The target was the probable GTP-binding protein EngB from Myxococcota.

Target sequence: MSRAHPRPKTTFVTSAASPKDFPPPSLPELAVVGRSNVGKSSLINALVGQDGLARTSRTPGRTQLINWFHVEAKPPFHLVDLPGYGYAKVPAGMRDSWKPLIESYLSKRTTLAGVLLLIDVRRGAEVEELDFVPWLAERQVPIVVALTKSDKLAKNKRMLEVTRARQALSLTRDPYAVSVQDGETIEPVWRALIKLVQPA

Starting nanobody, numbered sequentially along the chain: QVQLAETGGGLVQPGGARTLSCAASESIFRKFDMGWYRQAPGKPRELVAEITRDGRTNYGDSLKGRFTISRDNAANTVNLQMNNLAPEDTALYYCNAARELVQVTLEYWGQGTQVTVSS

The predicted pose of the binder on its target:
Amino acid sequence: MSRAHPRPKTTFVTSAASPKDFPPPSLPELAVVGRSNVGKSSLINALVGQDGLARTSRTPGRTQLINWFHVEAKPPFHLVDLPGYGYAKVPAGMRDSWKPLIESYLSKRTTLAGVLLLIDVRRGAEVEELDFVPWLAERQVPIVVALTKSDKLAKNKRMLEVTRARQALSLTRDPYAVSVQDGETIEPVWRALIKLVQPA
Amino acid sequence: QVQLAETGGGLVQPGGARTLSCAASESIFRKFDMGWYRQAPGKPRELVAEITRDGRTNYGDSLKGRFTISRDNAANTVNLQMNNLAPEDTALYYCNAARELVQVTLEYWGQGTQVTVSS
């Protein structure tokens, strides 16, 4: 198999709690986003090969920060860990599915090369993702969709959920079904991401 | 709002020639693959010609040699030169722009311009 995932080294660069804290643009950036508890930290660690690197705080309700990591890939890039959304149900009349910090980063960041959107395979796409995907597409932001925790479903049910997510999000290609326990599921996501940071 | 604007349609005698033009914004022109499609009444839409943002061309079957697609970088237009027109070329001609965003394809279509070849 010539497709083994390389798991490049990473180092923490900085964090931001507000747009004024965003570091100066430099390397191409790949942002990772998803609902709280989607398995984002575990997937990041599988992609870049260093356990715990994606952890940002021990505080409950946590990751209210955007975190930049330098990734020693070819080419090098920054991985940008965005805060989870949808942590609690929102009453009617109070919208907070997208945090203002996430929107500010995605709408203004000139070095953004693409977004990895994570969806728990058992939950499927919900209102936030149904709004989010067309919002990014209108801004011509490349979108890679991965269904996390896919090992929790039998293979035939997994394939059904892939089709449901593709149709719900109006994707022209299937989202990736991934499990951090199965590195063969990680490699296609890595290849899609590294393509986005290649020089034009 | 992004729009594609087709011009150049109309009535043409058999054996005649006509150039269609599709104007696009600079951002569309620079980053999208563009093309021409046509649809005659009661028939499916079919590829006429396409040209990538870096200039590679592809033509529908049997149309190469009669039809030529080109980019005009100064005008931000994609042009379709049609020669030796026949009644079977009568159709509504659409400009298309497309860009793949990995698992999403962003596409724009013009409103179409009618080409009618009368006997």
């Amino acid at each position: 198999m010539s497709r083994a995932h390389p798991r490049p080294k990473t180092t923490f660069v900085t964090s931001a709690a507000s747009p004024k804290d965003f570091p100066p643009p430099s390397l191409p950036e790949l942002a990772v986003v998803g609902r709280s508890n989607v398995g984002k930290s575990s997937l990041i660690n599988a992609l870049v090969g260093q356990d715990g690197l994606a952890r940002t705080s021990r505080t409950p309700g946590r990751t209210q920060l955007i975190n930049w990591f330098h990734v020693e890939a070819k080419p090098p890039f920054h991985l940008v860990d965005l805060p989870g959304y949808g942590y609690a149900k929102v009453p009617a009349g109070m919208r907070d599915s997208w945090k203002p910090l996430i929107e500010s980063y995605l709408s203004k960041r000139t070095t953004l090369a693409g977004v990895l959107l994570l969806i728990d395979v058992r939950r499927g796409a919900e209102v936030e993702e149904l709004d989010f995907v067309p919002w990014l597409a209108e801004r011509q932001v490349p979108i890679v969709v991965a269904l996390t925790k896919s090992d929790k479903l039998a293979k035939n049910k997994r394939m059904l959920e892939v089709t449901r997510a593709r149709q719900a999000l109006s994707l022209t290609r299937d989202p990736y079904a991934v499990s951090v326990q199965d590195g063969e599921t990680i490699e296609p996501v890595w290849r899609a991401l590294i393509k986005l940071v290649q020089p034009a | 709002q992004v729009q594609l604007a087709e011009t150049g349609g109309g009535l043409v005698q058999p054996g005649g020639a006509r150039t269609l033009s599709c104007a696009a914004s600079e951002s569309i022109f620079r980053k999208f693959d563009m093309g021409w499609y046509r649809q005659a009444p009661g028939k499916p839409r079919e590829l006429v010609a396409e040209i990538t943002r870096d200039g590679r061309t592809n033509y529908g079957d049997s149309l190469k040699g009669r039809f030529t697609i080109s980019r005009d970088n100064a005008a931000n237009t994609v042009n379709l030169q049609m020669n030796n027109l026949a009644p079977e070329d009568t159709a509504l001609y659409y400009c298309n722009a497309a860009r793949e965003l990995v698992q999403v394809t962003l596409e724009y279509w013009g409103q179409g311009t009618q080409v009618t070849v009368s006997s």

All structures and binding effects described here were computed rather than measured.

Introduced into the starting nanobody, V104N was a large setback for predicted binding. Val104, in the binder's CDR3 loop, had only grazed the target's Val133, Ala137, Ile143, Leu171 and Thr172, yet the mutant could not be placed reliably. Those neighbours are mostly nonpolar, so an amide probably found too few hydrogen-bond partners to repay its removal from water.

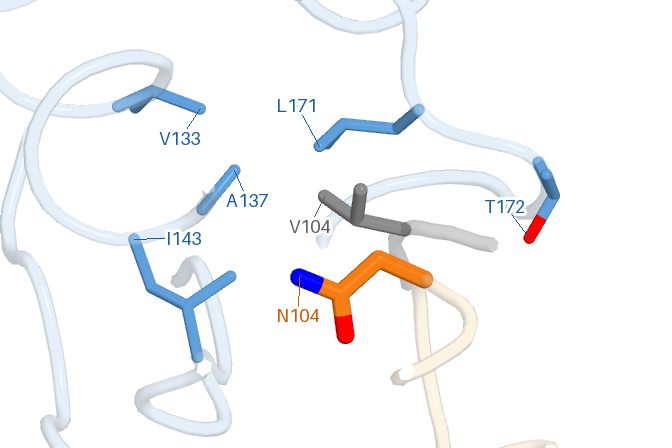
V104N beside target Val133, Ala137, Ile143, Leu171 and Thr172, with the old side chain gray, the new one orange and target residues blue. These views use one predicted model apiece and draw its polar contacts as dashes; a bond that most other predictions lack is treated as absent in the text.

Q103W was predicted to be highly detrimental to binding. The binder's Gln103 had rested against target Val144, Val145, Arg173 and Tyr176, hydrogen-bonding to the backbones of Val145 and Asp174 while its own backbone bonded to Thr172. No dependable complex emerged with tryptophan, whose rigid double ring may have been too bulky for this site.

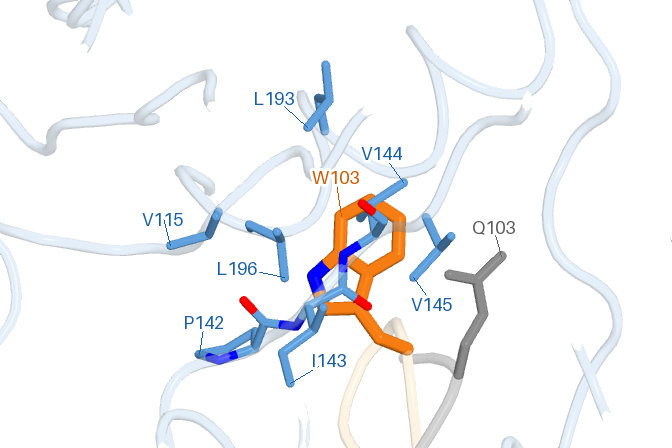
Q103W laid onto the parent's pose, near target Pro142, Ile143, Val144 and Val145.

With R99P, the modelled interaction was strongly disfavoured. Arg99 in CDR3 had donated a hydrogen bond to target Gln140, and the mutant had no well-defined binding mode. Besides removing that bond, proline restricts the backbone, which could have distorted the loop.

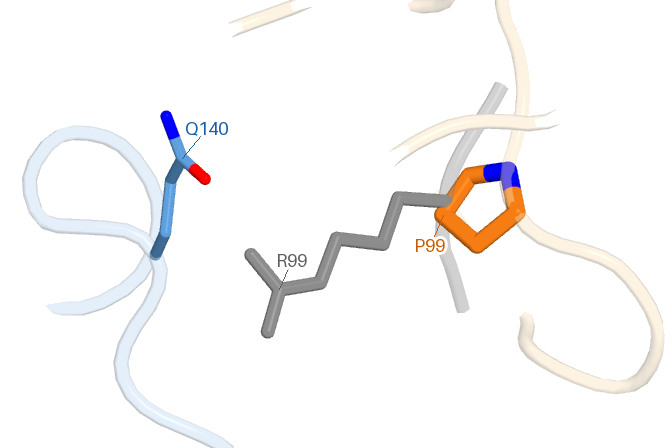
R99P laid onto the parent's pose, beside target Gln140.

The computed interface of L101Q was far worse than that of the parent sequence. The binder's Leu101 had nestled among target Ala137, Gln140, Val141 and Pro142, with a backbone-to-backbone hydrogen bond to Ile143. Glutamine left the placement uncertain, suggesting that a polar tip suited this largely hydrophobic patch poorly.

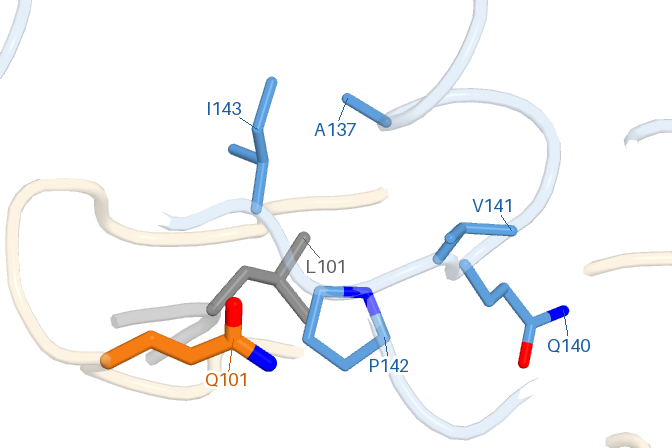
L101Q among target Ala137, Gln140, Val141, Pro142 and Ile143.

R99L rendered the nanobody a more potent binder in the prediction. Leucine traded arginine's hydrogen bond for packing against the same target residue, Gln140, which gained a hydrogen bond from Lys31 in CDR1. The binder's Leu106 lost contact with Gln140, and its Val102 lost a backbone bond to target Arg173. Arginine was thus dispensable, so proline's problem had more likely been its geometry. R99L was carried into the parent sequence.

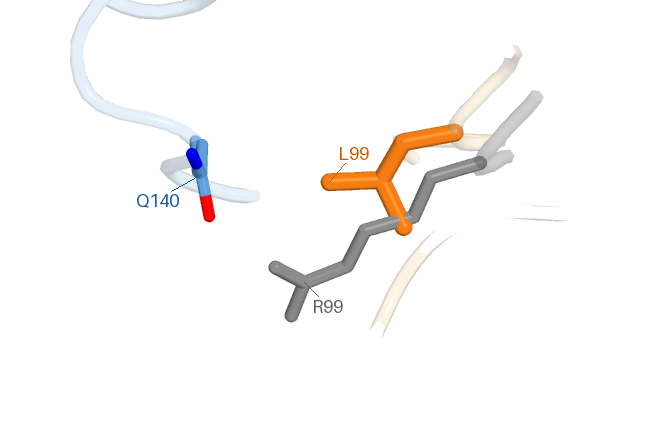
R99L beside target Gln140.

For V102K, the result was a large loss of predicted binding relative to this new parent. The binder's Val102 had lain against target Val144 and Leu196, whereas the mutant found no convincing position. Burying a charge against those hydrocarbon side chains was probably costly.

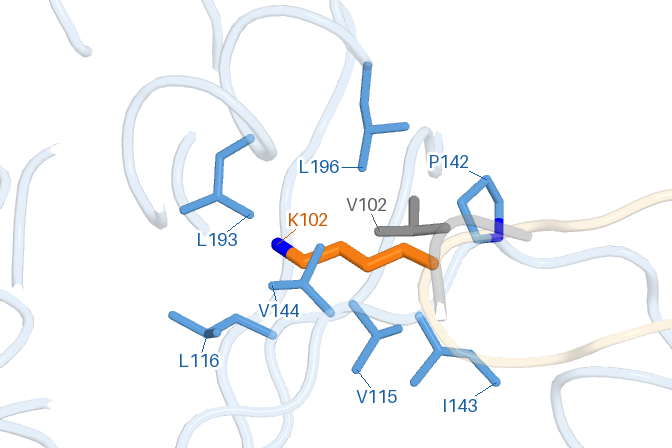
V102K laid onto the parent's pose, near target Val144, Leu193 and Leu196.

The substitution V104S was a severe setback for modelled binding. Valine's light contacts around target Ile143 and Leu171 gave way to an unresolved complex. Serine is small, so crowding was an unlikely cause. Together with asparagine, it pointed to a need for valine's nonpolar surface or its preference for an extended backbone.

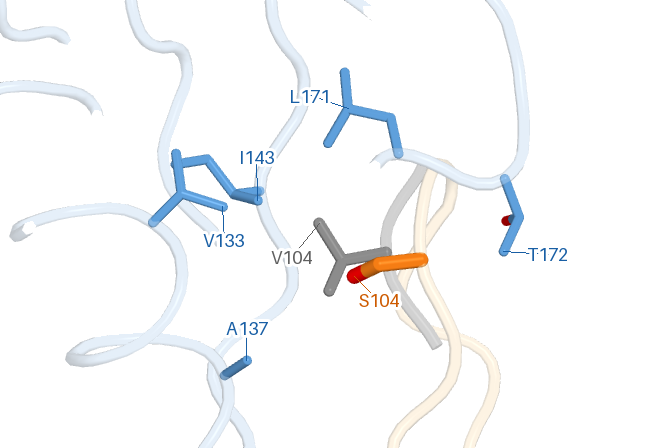
V104S near target Val133, Ala137, Ile143, Leu171 and Thr172.

Applied to the parent sequence, T105P was predicted to be very harmful to binding. The binder's Thr105 had hydrogen-bonded to target Thr172, and no reliable arrangement was found with proline. Proline has neither a hydroxyl nor a backbone NH, and its ring may also have bent the adjoining stretch of CDR3.

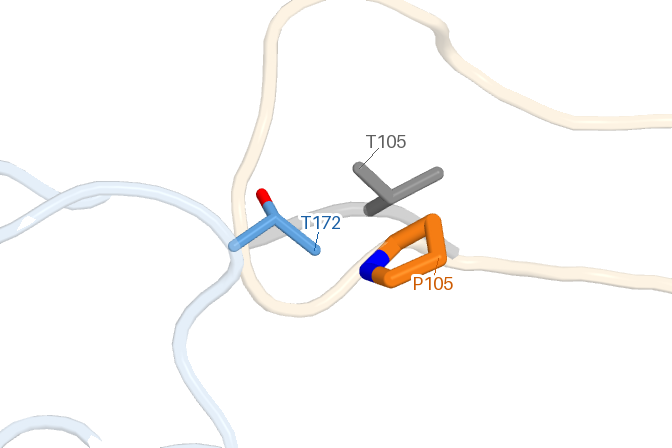
T105P laid onto the parent's pose, beside target Thr172.

Under L101I, interaction with the target was expected to be heavily disfavoured. Leucine had fitted against target Ala137 and Gln140 through Pro142, but its isomer yielded no trustworthy complex. Hydrophobicity alone was apparently insufficient: isoleucine branches nearer the backbone and may have fitted the patch badly.

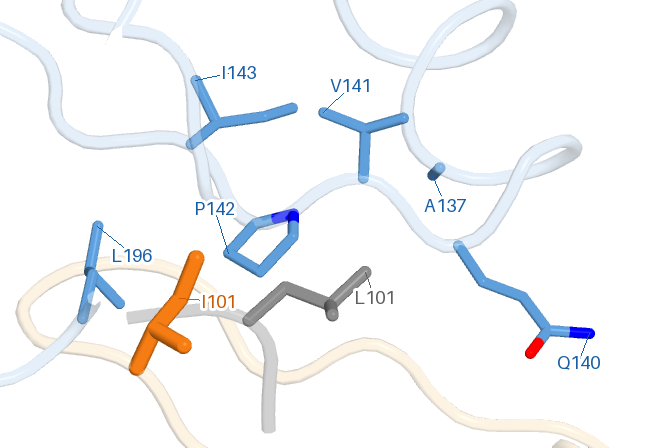
L101I among target Ala137, Gln140, Val141, Pro142 and Ile143.

The predicted interface of Q103L was much poorer than the parent's. Leucine could not reproduce glutamine's side-chain hydrogen bonds to the target backbone at Val145 and Asp174, and the binder's position became uncertain. Its short, forked side chain perhaps offered too little packing in return.

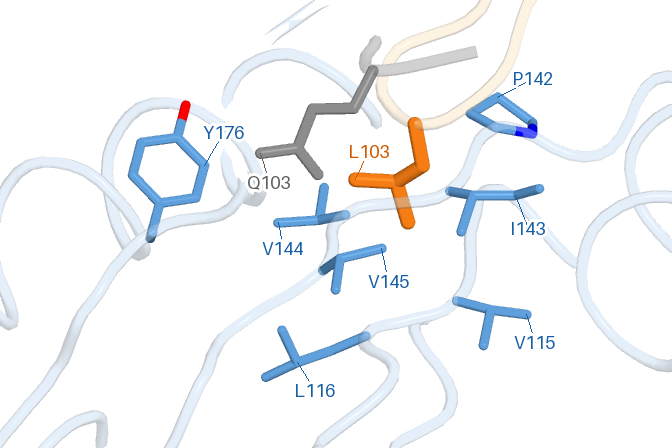
Q103L laid onto the parent's pose, near target Ile143, Val144, Val145 and Tyr176.

L106Y made the binder less potent in the model. Leu106 in CDR3 had touched target Ala137, and tyrosine reached Glu138 as well. The backbone bond from binder Val102 to target Arg173 returned, while the bond from binder Thr105 to target Thr172 disappeared. These mixed changes did not clearly explain the decline.

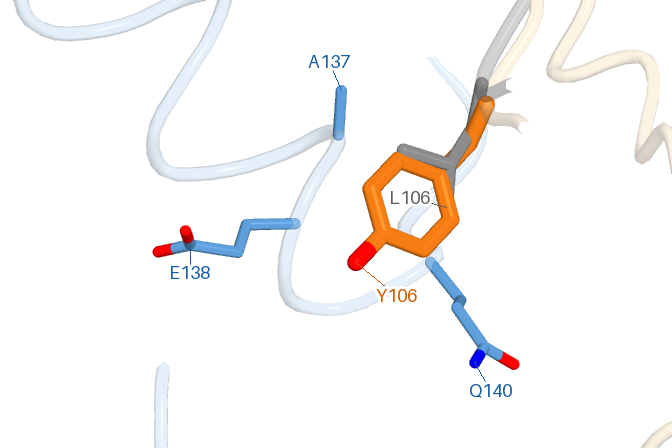
L106Y beside target Ala137, Glu138 and Gln140.

For Q103R, computed binding showed a large loss relative to the parent sequence. Glutamine's hydrogen-bond network was replaced by no settled binding mode. Arginine can also donate hydrogen bonds, but it is longer and positively charged, a plausible mismatch beside the target's Val144, Val145 and Arg173.

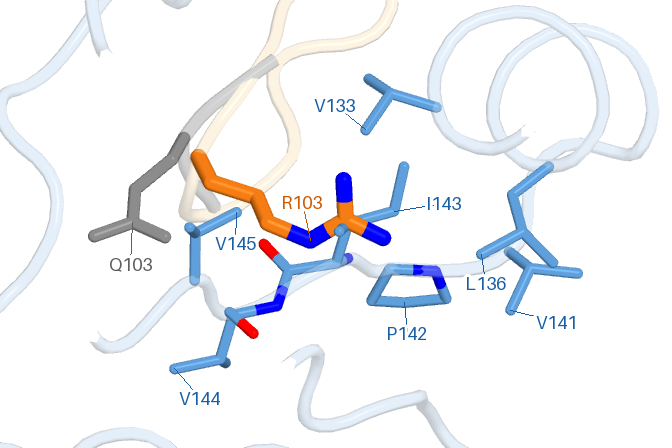
Q103R laid onto the parent's pose, near target Ile143, Val144 and Val145.

Introduced into the parent sequence, V102F was an improvement for predicted binding. Phenylalanine kept valine's contacts with target Val144 and Leu196, added Arg173, Tyr176 and Ala192, and restored the backbone bond to Arg173. The binder's Gln103 stopped packing against target Val145 and Tyr176, and its Thr105 lost the bond to target Thr172. The ring's broader coverage of nonpolar surface seemingly outweighed those losses, and V102F was kept alongside R99L.

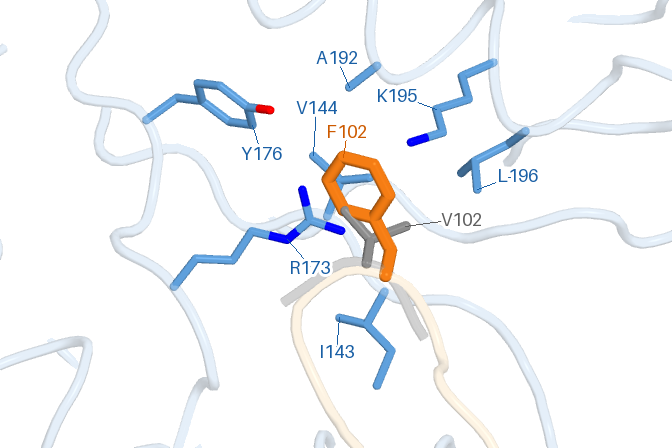
V102F among target Val144, Arg173, Tyr176, Ala192 and Leu196.

On that background, Q103M was predicted to be beneficial for binding. Methionine gave up glutamine's side-chain hydrogen bonds but preserved the backbone bonds to target Ile143 and Thr172. Where glutamine had by then packed only against target Arg173, methionine also met Val144, Val145, Leu171, Pro175 and Tyr176. Its flexible, unbranched, uncharged chain probably fitted where tryptophan, leucine and arginine had not, although those were tried before Phe102 was present. Q103M joined the parent sequence.

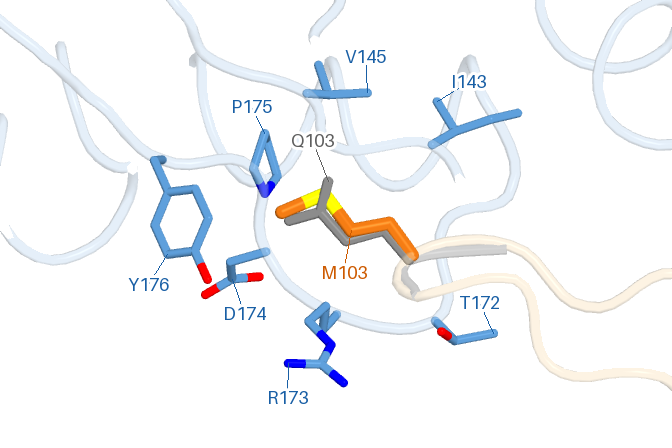
Q103M among target Ile143, Val145 and Thr172 through Tyr176.

With L101H, the modelled interaction was sharply disfavoured. Leucine's seat against target Ala137, Gln140, Val141 and Pro142 gave way to an uncertain placement. Histidine's flat, polar ring probably matched neither the shape nor the chemistry of this patch.

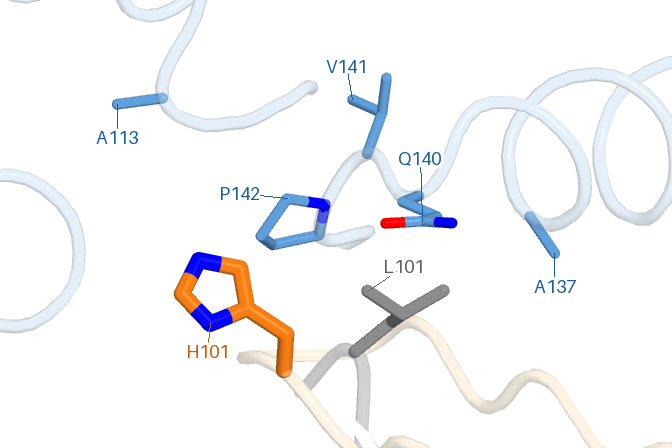
L101H laid onto the parent's pose, near target Ala137, Gln140, Val141 and Pro142.

The computed interface of L101V was far worse than that of the parent sequence. Valine packed against the same target residues as leucine, but the backbone bond to Ile143 vanished. The binder's Lys31, Phe32 and Leu99 all lost their contacts with target Gln140, while its Lys31, Glu100 and Phe102 made new ones with the target's Glu138 backbone, Thr172 and Pro142, respectively. The shorter side chain may have reached its patch only by shifting the loop.

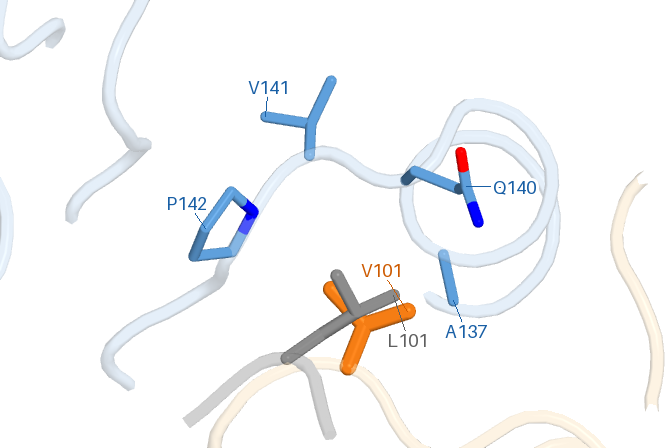
L101V among target Ala137, Gln140, Val141 and Pro142.

E100D left the binder's predicted potency about the same. Glu100 in CDR3 had formed a salt bridge with target Arg173 in the starting design, but by now it merely brushed Thr172. Aspartate made no persistent contact, so there was apparently little to lose. The substitution was not carried forward.

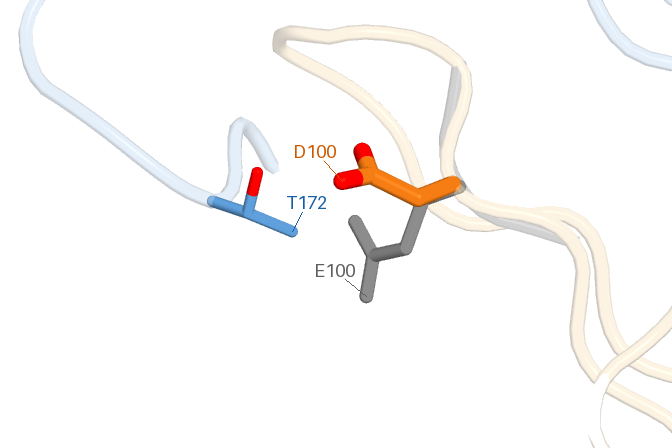
E100D beside target Thr172.

The best design overall was R99L/V102F/Q103M, which had a confidently modelled interface and was predicted to bind far better than the starting nanobody.

Final sequence: QVQLAETGGGLVQPGGARTLSCAASESIFRKFDMGWYRQAPGKPRELVAEITRDGRTNYGDSLKGRFTISRDNAANTVNLQMNNLAPEDTALYYCNAALELFMVTLEYWGQGTQVTVSS

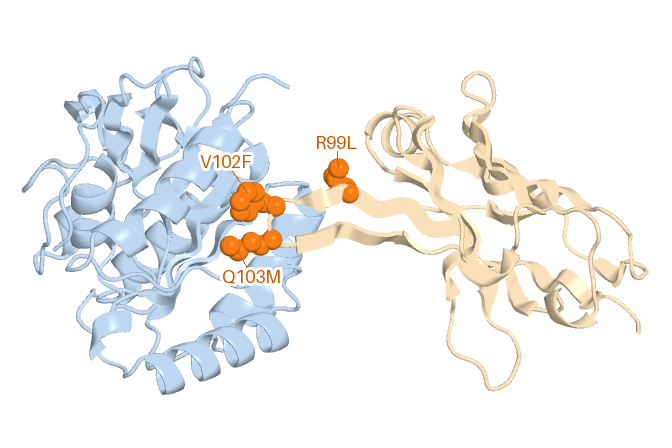
The final complex, with the target pale blue, the binder pale orange and the side chains of R99L/V102F/Q103M as orange spheres.

Against this target, the predictions favoured a CDR3 that hydrogen-bonded through its backbone to target Ile143, Thr172 and Arg173 while covering the nearby surface with well-fitted nonpolar side chains. Binder positions 101 to 103 carried the interface, calling for leucine specifically at 101, a large hydrophobic ring such as phenylalanine at 102 and, beside it, flexible methionine at 103. Valine was preferred at 104, against target Ile143, and leucine at 99, which joined the binder's Lys31 and Phe32 around target Gln140. The binder's Leu106 covered target Ala137 and Glu138, and its Tyr108 hydrogen-bonded to the latter. Either acidic residue served at 100.

The predictions argued against proline at 99 or 105, polar or beta-branched replacements at 101, lysine at 102, small polar residues at 104 and, less severely, tyrosine at 106. Tryptophan, leucine and arginine were also best avoided at 103, at least beside Val102.